Antibody substitutions against the ribosomal silencing factor RsfS

The binder covers a patch of RsfS from Bacteroidota where the face of a sheet meets neighbouring helices and loops, a surface of aromatic, aliphatic and charged side chains. All structures and outcomes here are computed, and none comes from an assay.

The target sequence is: MTALSSKNKTTTLEEAIVDGLLEKKGKDAVIMDFSKMQNIAFERFIICSGSSTTQVNAIADAIIDSTITQCKEKPWHTEGRNNAEWILLDYGNIVVHIFLPEKREFYKLEDLWADAIMKPIEER

The starting antibody Fv is: VH: QVQLQQSDAELVKPGASVKISCKASGYTFTKNEMHWAKQKPEQGLEWIGYIDPSNDKTKYNEKFKGKATLTADKSSSTAYMQLNSLTSEDSAVYFCKRNTLSHWGQGTTLTVSS VL: DIQMTQSPASLSVSVGETVTITCRASENVDHLLAWYQQKQGKSPQLLVYAAYLPGDGVPSRFSGSGSGTQYSLKINSLQSEDFGSYYCQHQDDPPFTFGGGTRLEIK

The two are predicted to dock like this:
């Protein structure tokens, strides 16, 4: 079975999310890995920025389209679509956060879990 | 580990001033705002304001302008809140807090007694 | 300023019961809302942020919900360690006001 020939989980949810955010040019993207921490309801955050509320919404749409197309997953919960200053997409074990840069800097969500492993996502 | 260690309880007379300290460790002090909150017994929490230690910019709840002054000392990784012209209404527990979502100090009890 | 109206002010309940605490914001805060637990003589601790995401180490019996101006904290199958005070706080525009609090007591 090849990664491209099956509609079953040949592309991981993480990979599909990253593909989506890069398609709409999400910036400063990072993965926060919580797998070594106890009593955490989620395994990872994926965090990126969009330069405008329009782009923040477009990134969210691209992620959702990518995860549906590539691995038949959709978020079971979303928040923040109306204002689009901070959108979150909750896939269960992965939570995606899409910010305007000023909101990302103000909340500094990355700093809440000092022990999380930070993995930058390289642009393509 | 992130830790915010506040100064000891204070007993002061009306009209005096007090300066409460909040020493930070376990993170880069200048990368997060320091927020302050007030809690009176049997009452809720009130947000006082914050200071950004990297540039000393402050934002205050209007209720506390003139009452509270927020400062920070980068060299000691310590934030300060000065409370002026104390009255019995200022008797409360005061907390420092790293940014909007993170860690709280242990609280400093201020008693203003006649 | 955005006003937070929290209800009820107090509850007397038994271990094992399910409780719901509500907060109403005077303006849309668009999921920028946190819930805190405070035990007697202690600092508040984050339970929920972004209206529904659990904080670090928070048991699954705590859940947040809501959007716009209406938000709730639900505690399923209450444990003895859950008694104390609960506060909401919006985190939209300063001042970042708190709700008036809910004291949860043993029945």
């Amino acid at each position: 079975m090849t990664a491209l020939s099956s509609k079953n989980k040949t592309t991981t949810l993480e990979e599909a999310i990253v593909d989506g955010l890069l398609e709409k040019k999400g910036k400063d993207a990072v993965i926060m890995d919580f797998s070594k921490m106890q009593n955490i309801a989620f395994e990872r955050f994926i965090i990126c920025s969009g330069s405008s509320t329009t782009q923040v919404n477009a990134i969210a749409d691209a992620i959702i389209d990518s995860t549906i197309t590539q691995c038949k997953e959709k978020p079971w919960h979303t928040e923040g679509r109306n204002n689009a200053e901070w959108i979150l997409l909750d896939y269960g074990n992965i939570v995606v956060h899409i910010f305007l840069p000023e909101k990302r800097e103000f909340y500094k969500l990355e700093d809440l879990w000092a022990d999380a492993i930070m993995k930058p996502i390289e642009e393509r | 580990q992130v830790q915010l260690q506040q100064s000891d309880a204070e007993l002061v007379k009306p009209g005096a001033s007090v300066k409460i300290s909040c020493k930070a460790s376990g993170y880069t002090f200048t990368k997060n705002e320091m927020h302050w909150a007030k809690q009176k017994p049997e009452q809720g929490l009130e947000w006082i304001g914050y200071i950004d230690p990297s540039n000393d910019k402050t934002k205050y709840n209007e209720k506390f302008k003139g009452k509270a002054t927020l400062t920070a000392d980068k060299s000691s990784s310590t934030a300060y809140m000065q409370l002026n012209s104390l009255t019995s209404e200022d008797s409360a527990v005061y907390f420092c807090k790293r940014n909007t979502l993170s860690h709280w100090g242990q609280g400093t009890t201020l008693t203003v007694s006649s | 300023d955005i006003q937070m109206t929290q209800s009820p002010a107090s509850l007397s309940v038994s271990v094992g019961e399910t409780v719901t605490i509500t907060c109403r914001a005077s303006e849309n805060v668009d999921h920028l809302l946190a819930w805190y637990q405070q035990k007697q003589g202690k600092s508040p601790q984050l339970l929920v942020y972004a209206a529904y995401l659990p904080g670090d180490g928070v048991p699954s019996r705590f859940s947040g919900s809501g959007s716009g101006t209406q938000y709730s904290l639900k505690i399923n199958s209450l444990q003895s360690e859950d008694f104390g005070s609960y506060y909401c706080q919006h985190q939209d525009d300063p001042p970042f006001t708190f709700g008036g609090g809910t004291r949860l007591e043993i029945k």

H: and L: mark the binder's heavy and light chains, each numbered sequentially, and unprefixed residues belong to the target. Each trial is built on, and compared with, the best design so far.

Is L:Y52D worth synthesizing for tighter binding? No, it is predicted to bind worse. In CDR-L2, L:Tyr52 lies against His77, Leu88 and Asp90 and hydrogen-bonds to Asp90. The variant cannot be placed reliably, plausibly because aspartate gives up the ring and brings negative charge to an acidic neighbourhood.

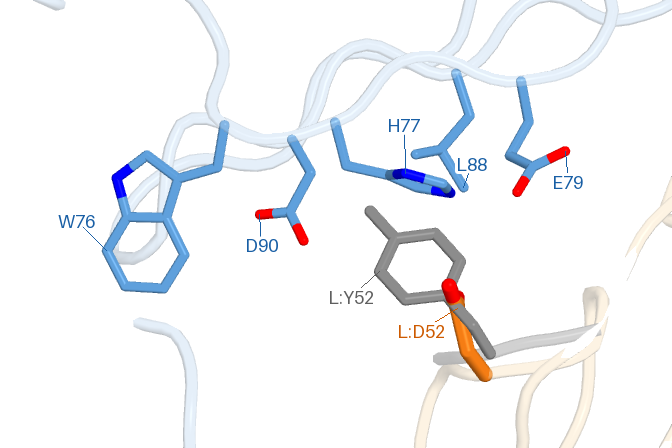
L:Y52D near His77, Glu79, Leu88 and Asp90, with the old side chain gray, the new one orange and target residues blue. The close-ups each come from a single predicted structure, whose polar contacts are dashed; the text goes by what most predictions agree on, which may be fewer bonds.

Should L:A50I bind worse than the best design so far? Yes, the prediction is worse. L:Ala50 in CDR-L2 rests on Trp86. With isoleucine the binding mode becomes uncertain, suggesting too little room for a branched side chain.

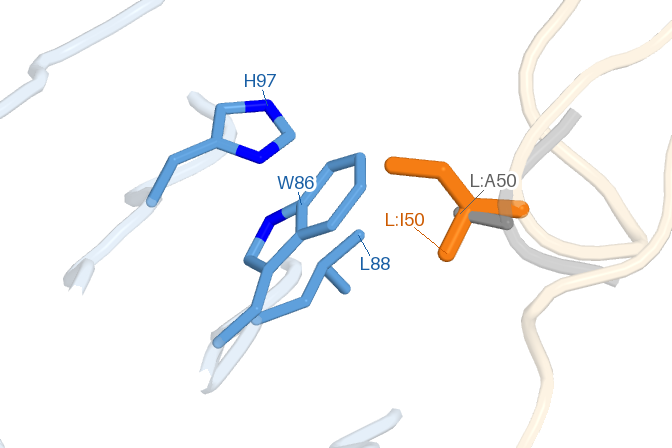
L:A50I beside Trp86, Leu88 and His97.

Does the L:V29I variant retain less affinity? No, it is predicted to hold more, and it is carried forward. Neither side chain at this CDR-L1 position steadily touches the target, but H:Thr100 gains a hydrogen bond to the Tyr107 backbone. The effect is presumably indirect, perhaps through how the loop settles.

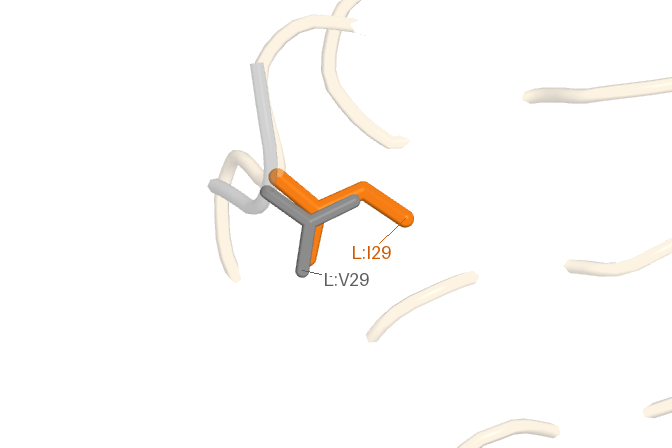
L:V29I, with no target residue close enough to draw.

How does H:N32R/L:Y52S affect recognition? Modelled recognition suffers greatly. H:Asn32 in CDR-H1 touches Lys108 and L:Tyr52 touches His77, whereas the variant has no dependable placement. Arginine may repel the lysine and serine may be too short to replace the ring, but their effects cannot be separated.

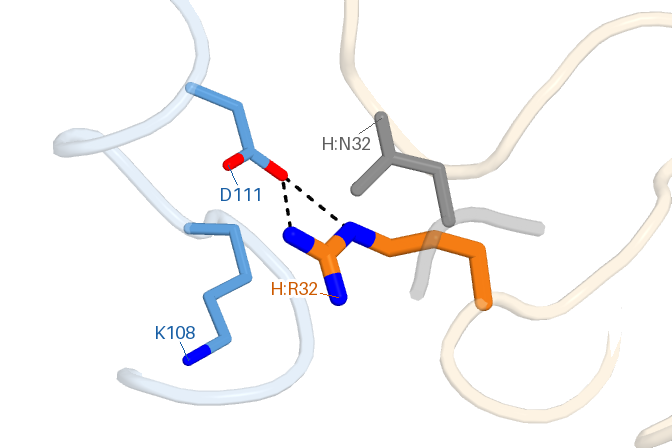
H:N32R near Lys108 and Asp111.

True or false: L:L53R makes binding less tight. True, and by a large predicted margin. L:Leu53 in CDR-L2 nestles against Phe45 and Leu88. No trustworthy complex emerges with arginine, whose charge is probably costly to bury among these hydrophobic side chains.

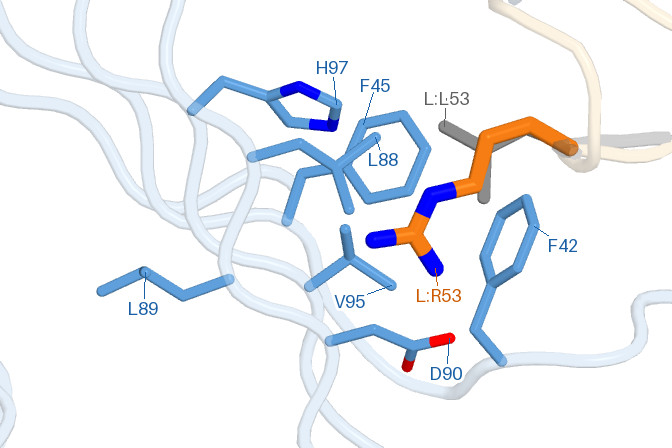
L:L53R laid onto the earlier design's pose, near Phe42, Phe45, Leu88 and Val95.

Any binding benefit from L:P94L? Neither benefit nor harm is predicted, so proline stays. This CDR-L3 position has no lasting target contact with either residue. Elsewhere, L:Asp30 gains a hydrogen bond to Asn83 while H:Thr100 loses hold of Tyr107, changes that may offset each other.

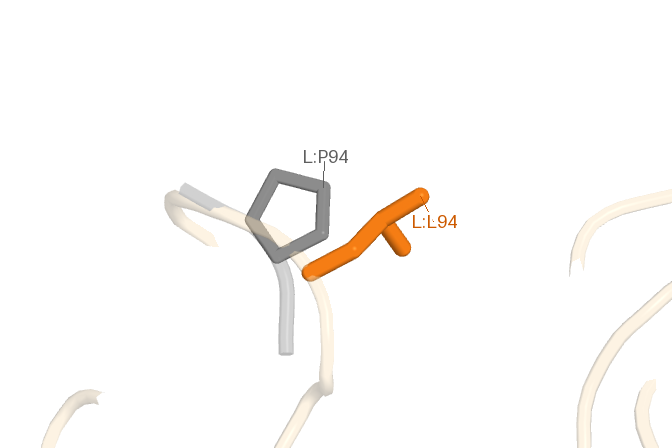
L:P94L, with no target residue within drawing range.

Is L:D30N worth making? No, weaker binding is expected. L:Asp30 in CDR-L1 touches Gly80 and sits near the like-charged Glu79, so a neutral amide might seem helpful. Yet the variant's position on the target is uncertain, and the contacts do not explain why.

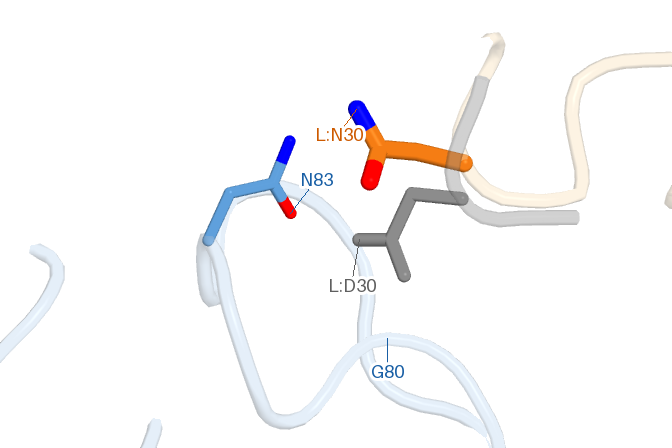
L:D30N beside Gly80 and Asn83.

In deciding what to keep, should we expect L:H31I to bind worse? Yes, it is computed to be far worse. L:His31 in CDR-L1 lies against Glu79 and Trp86, and the isoleucine variant finds no convincing fit. A flat, polar ring probably suits this pairing of an acid and an indole better than a branched hydrocarbon does.

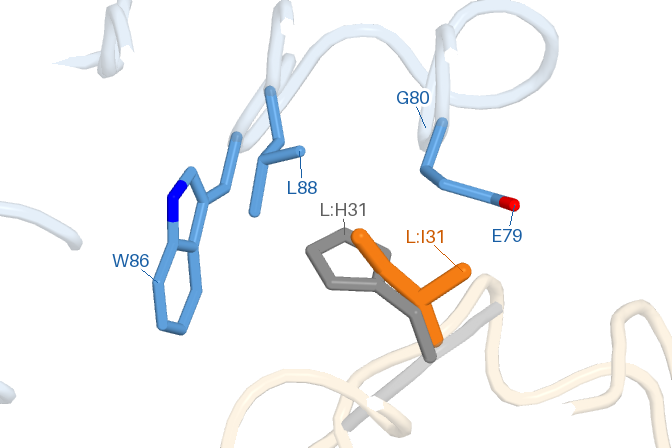
L:H31I among Glu79, Gly80, Trp86 and Leu88.

Does L:D30G leave the binder with less affinity? Yes, less is predicted. Glycine removes the side chain that touches Gly80, and the complex again becomes uncertain. Added flexibility could contribute, but asparagine also falls short, which points to the carboxylate itself.

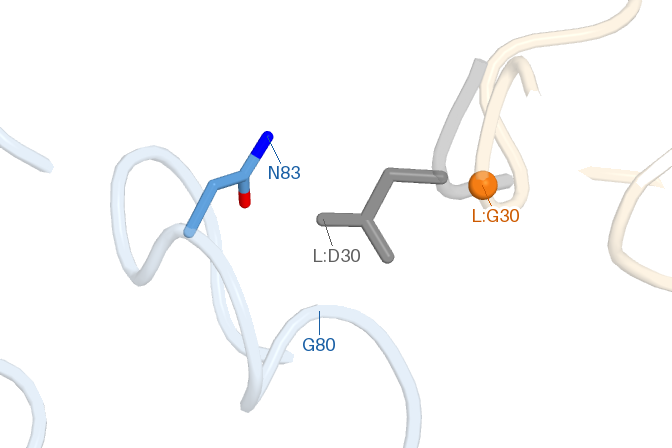
L:D30G next to Gly80 and Asn83.

What does L:D56L do to recognition? It looks essentially the same in the prediction, and aspartate stays. Both side chains touch Trp113 from the end of CDR-L2, so this contact seems indifferent to charge. L:Tyr49 gains contact with Phe45, while H:Thr100 lets go of Tyr107.

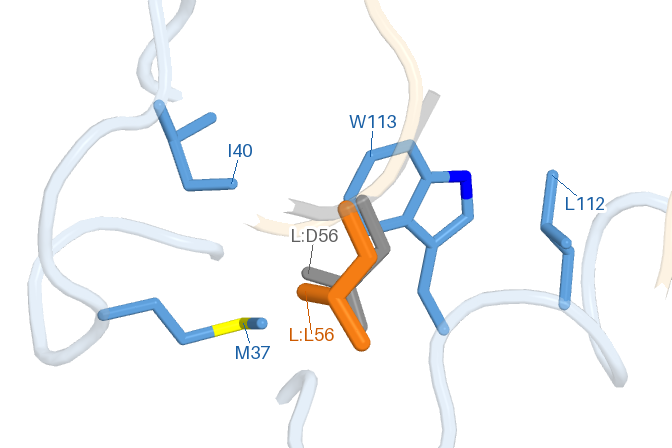
L:D56L near Met37, Ile40, Leu112 and Trp113.

True or false: the L:Y52F variant binds less tightly. False; modelled binding is roughly equal, and tyrosine is kept. Phenylalanine preserves the contact with His77 and also reaches Glu79, although H:Thr100 loses its hydrogen bond to Tyr107. The hydroxyl of L:Tyr52 appears dispensable in this design.

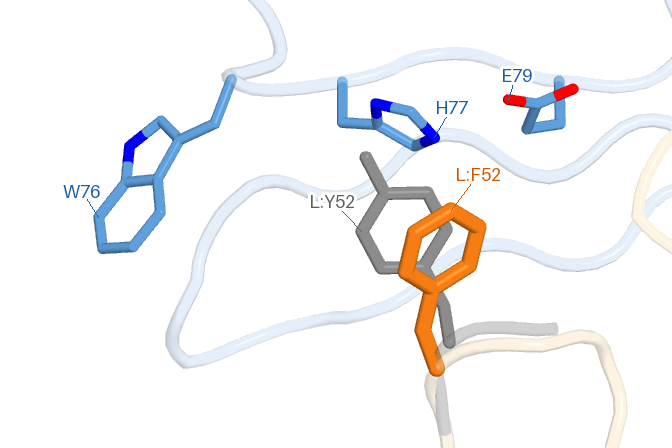
L:Y52F beside Trp76, His77 and Glu79.

Is anything gained from H:Y50N? No gain or loss is predicted, so it is set aside. H:Tyr50 in CDR-H2 leans on Phe106, which asparagine only grazes. L:Asp30 gains a hydrogen bond to Asn83, while H:Thr100 loses its bond to Tyr107 and L:His31 leaves Trp86. The large ring seems not to be essential.

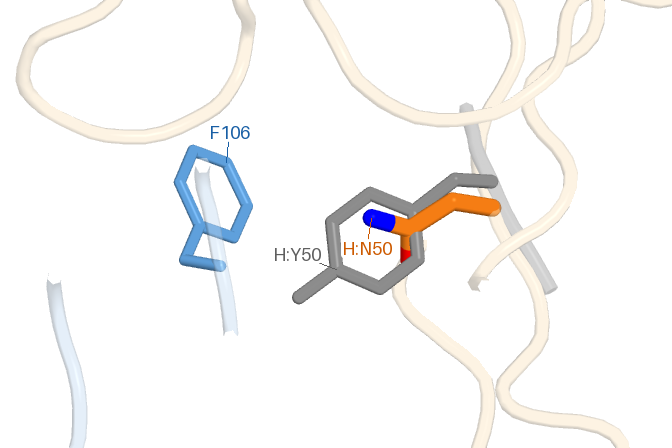
H:Y50N next to Phe106.

Is L:L32V/L:D92H worth synthesizing? Yes, it is predicted to bind better, and both substitutions are carried forward. In CDR-L1, L:Leu32 touches Trp86 and Tyr107, while valine keeps only Tyr107. In CDR-L3, L:Asp92 brushes Lys103 and Tyr107, while histidine brushes Asn83 and Tyr107. The hydrogen bond from H:Thr100 to Tyr107 disappears too. These contacts do not account for the gain, and neither substitution can be credited alone.

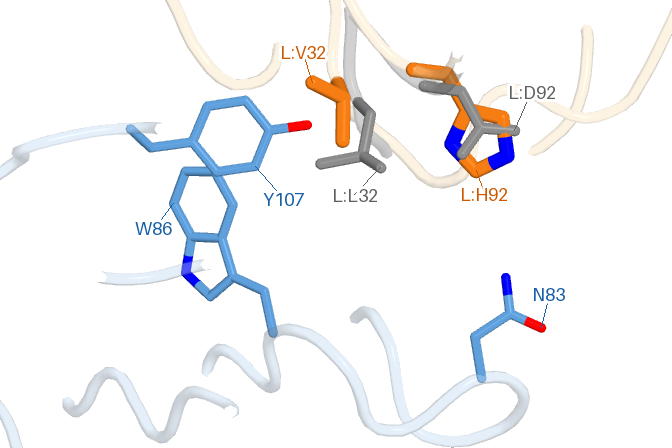
L:L32V/L:D92H near Asn83, Trp86 and Tyr107.

Should L:Y49V bind worse than the best design so far? No, it is predicted to bind far better, and it is kept. The framework residue L:Tyr49 contacts Leu109 and Leu112, whereas valine contacts Leu112 and Trp113. A compact nonpolar side chain may let this hydrophobic patch settle closer, outweighing a lost hydrogen bond between L:Tyr52 and His77.

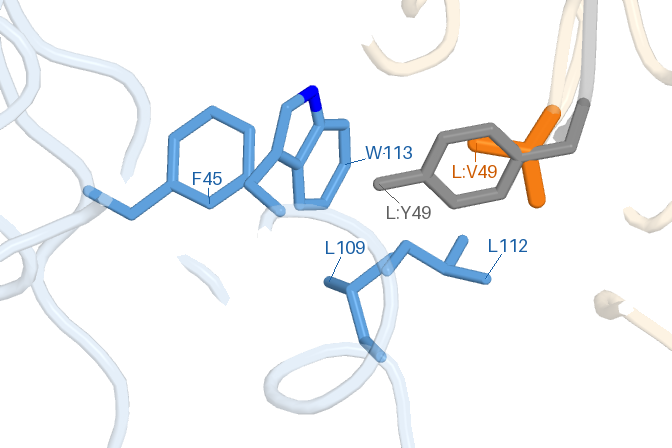
L:Y49V among Phe45, Leu109, Leu112 and Trp113.

Does the H:E33S variant retain less affinity? No, its computed affinity is about the same, and glutamate stays. H:Glu33 in CDR-H1 touches Phe106, while serine makes no steady contact and H:Asn32 slips off Lys108. Those contacts apparently contribute little.

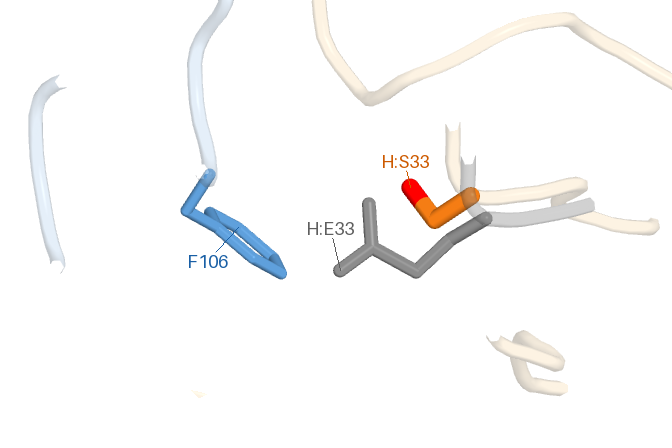
H:E33S near Phe106.

How is recognition affected by L:D30K? It suffers badly in the prediction. L:Asp30 now touches both Gly80 and Asn83, and lysine keeps only Asn83. With asparagine and glycine also unfavorable, a short acidic side chain seems to suit this loop, though one lost contact hardly explains so large a drop.

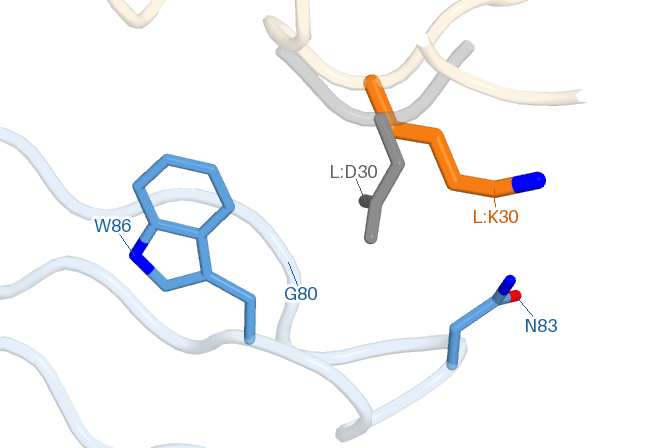
L:D30K near Gly80, Asn83 and Trp86.

True or false: L:Y52R makes binding less tight. False; it is predicted to bind more tightly, and it is adopted. L:Tyr52 here touches His77 and Glu79 and hydrogen-bonds to Glu79. Arginine keeps the His77 contact and forms a salt bridge with Glu79. The site probably welcomes a side chain large enough to lie along His77 and rewards positive charge, consistent with the level result for phenylalanine and the loss with aspartate.

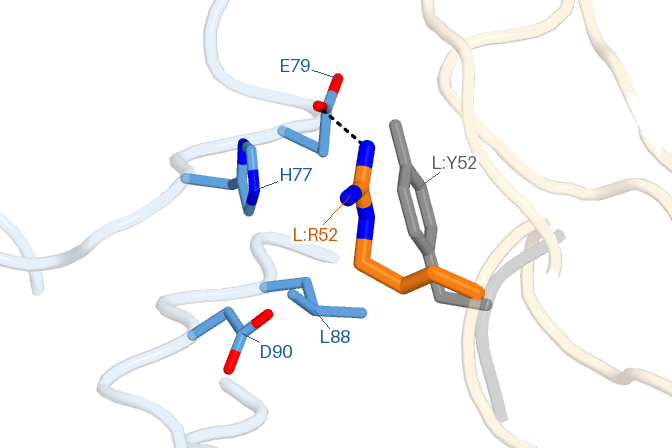
L:Y52R among His77, Glu79, Leu88 and Asp90.

The best design overall carries L:V29I/L:L32V/L:Y49V/L:Y52R/L:D92H. It is predicted to bind far better than the start, with a confidently modelled interface.

Its sequence is: VH: QVQLQQSDAELVKPGASVKISCKASGYTFTKNEMHWAKQKPEQGLEWIGYIDPSNDKTKYNEKFKGKATLTADKSSSTAYMQLNSLTSEDSAVYFCKRNTLSHWGQGTTLTVSS VL: DIQMTQSPASLSVSVGETVTITCRASENIDHVLAWYQQKQGKSPQLLVVAARLPGDGVPSRFSGSGSGTQYSLKINSLQSEDFGSYYCQHQHDPPFTFGGGTRLEIK

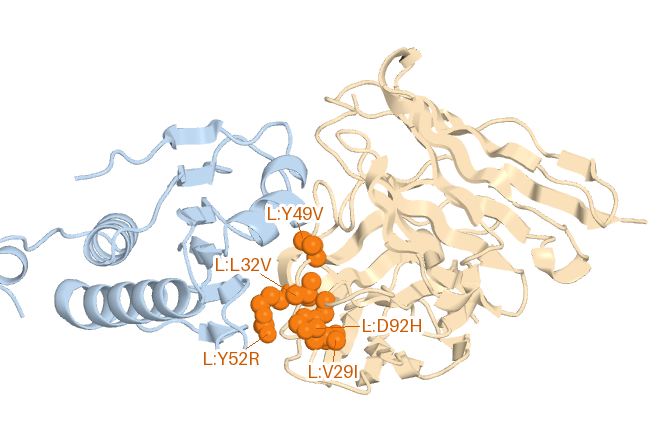
The whole final complex, with the target pale blue, the binder pale orange and side chains that differ from the start as orange spheres.

The predictions favor a binder that meets the target's hydrophobic surface with modest nonpolar side chains: valine at L:49 against Leu109, Leu112 and Trp113, alanine at L:50 on Trp86, and leucine at L:53, which ends up against Phe42 and Val95. At the polar edge they favor arginine at L:52 for Glu79, histidine at L:31 by Glu79 and Trp86, and aspartate at L:30 by Gly80 and Asn83. Away from the contacts they prefer isoleucine at L:29, and they support L:Val32 and L:His92 as a pair.

In the final model, H:Arg98 forms a salt bridge with Asp111, H:Leu101 contacts Tyr107, Leu109 and Leu112, the L:Gln91 backbone hydrogen-bonds to Tyr107, and H:Thr100 and L:Phe96 meet Phe106, though none of these positions is varied. H:33, H:50, L:56 and L:94 each tolerate the one alternative tried. The predictions argue against an acid at L:52, arginine at L:53, a bulky branched side chain at L:50 or L:31, and replacing the aspartate at L:30.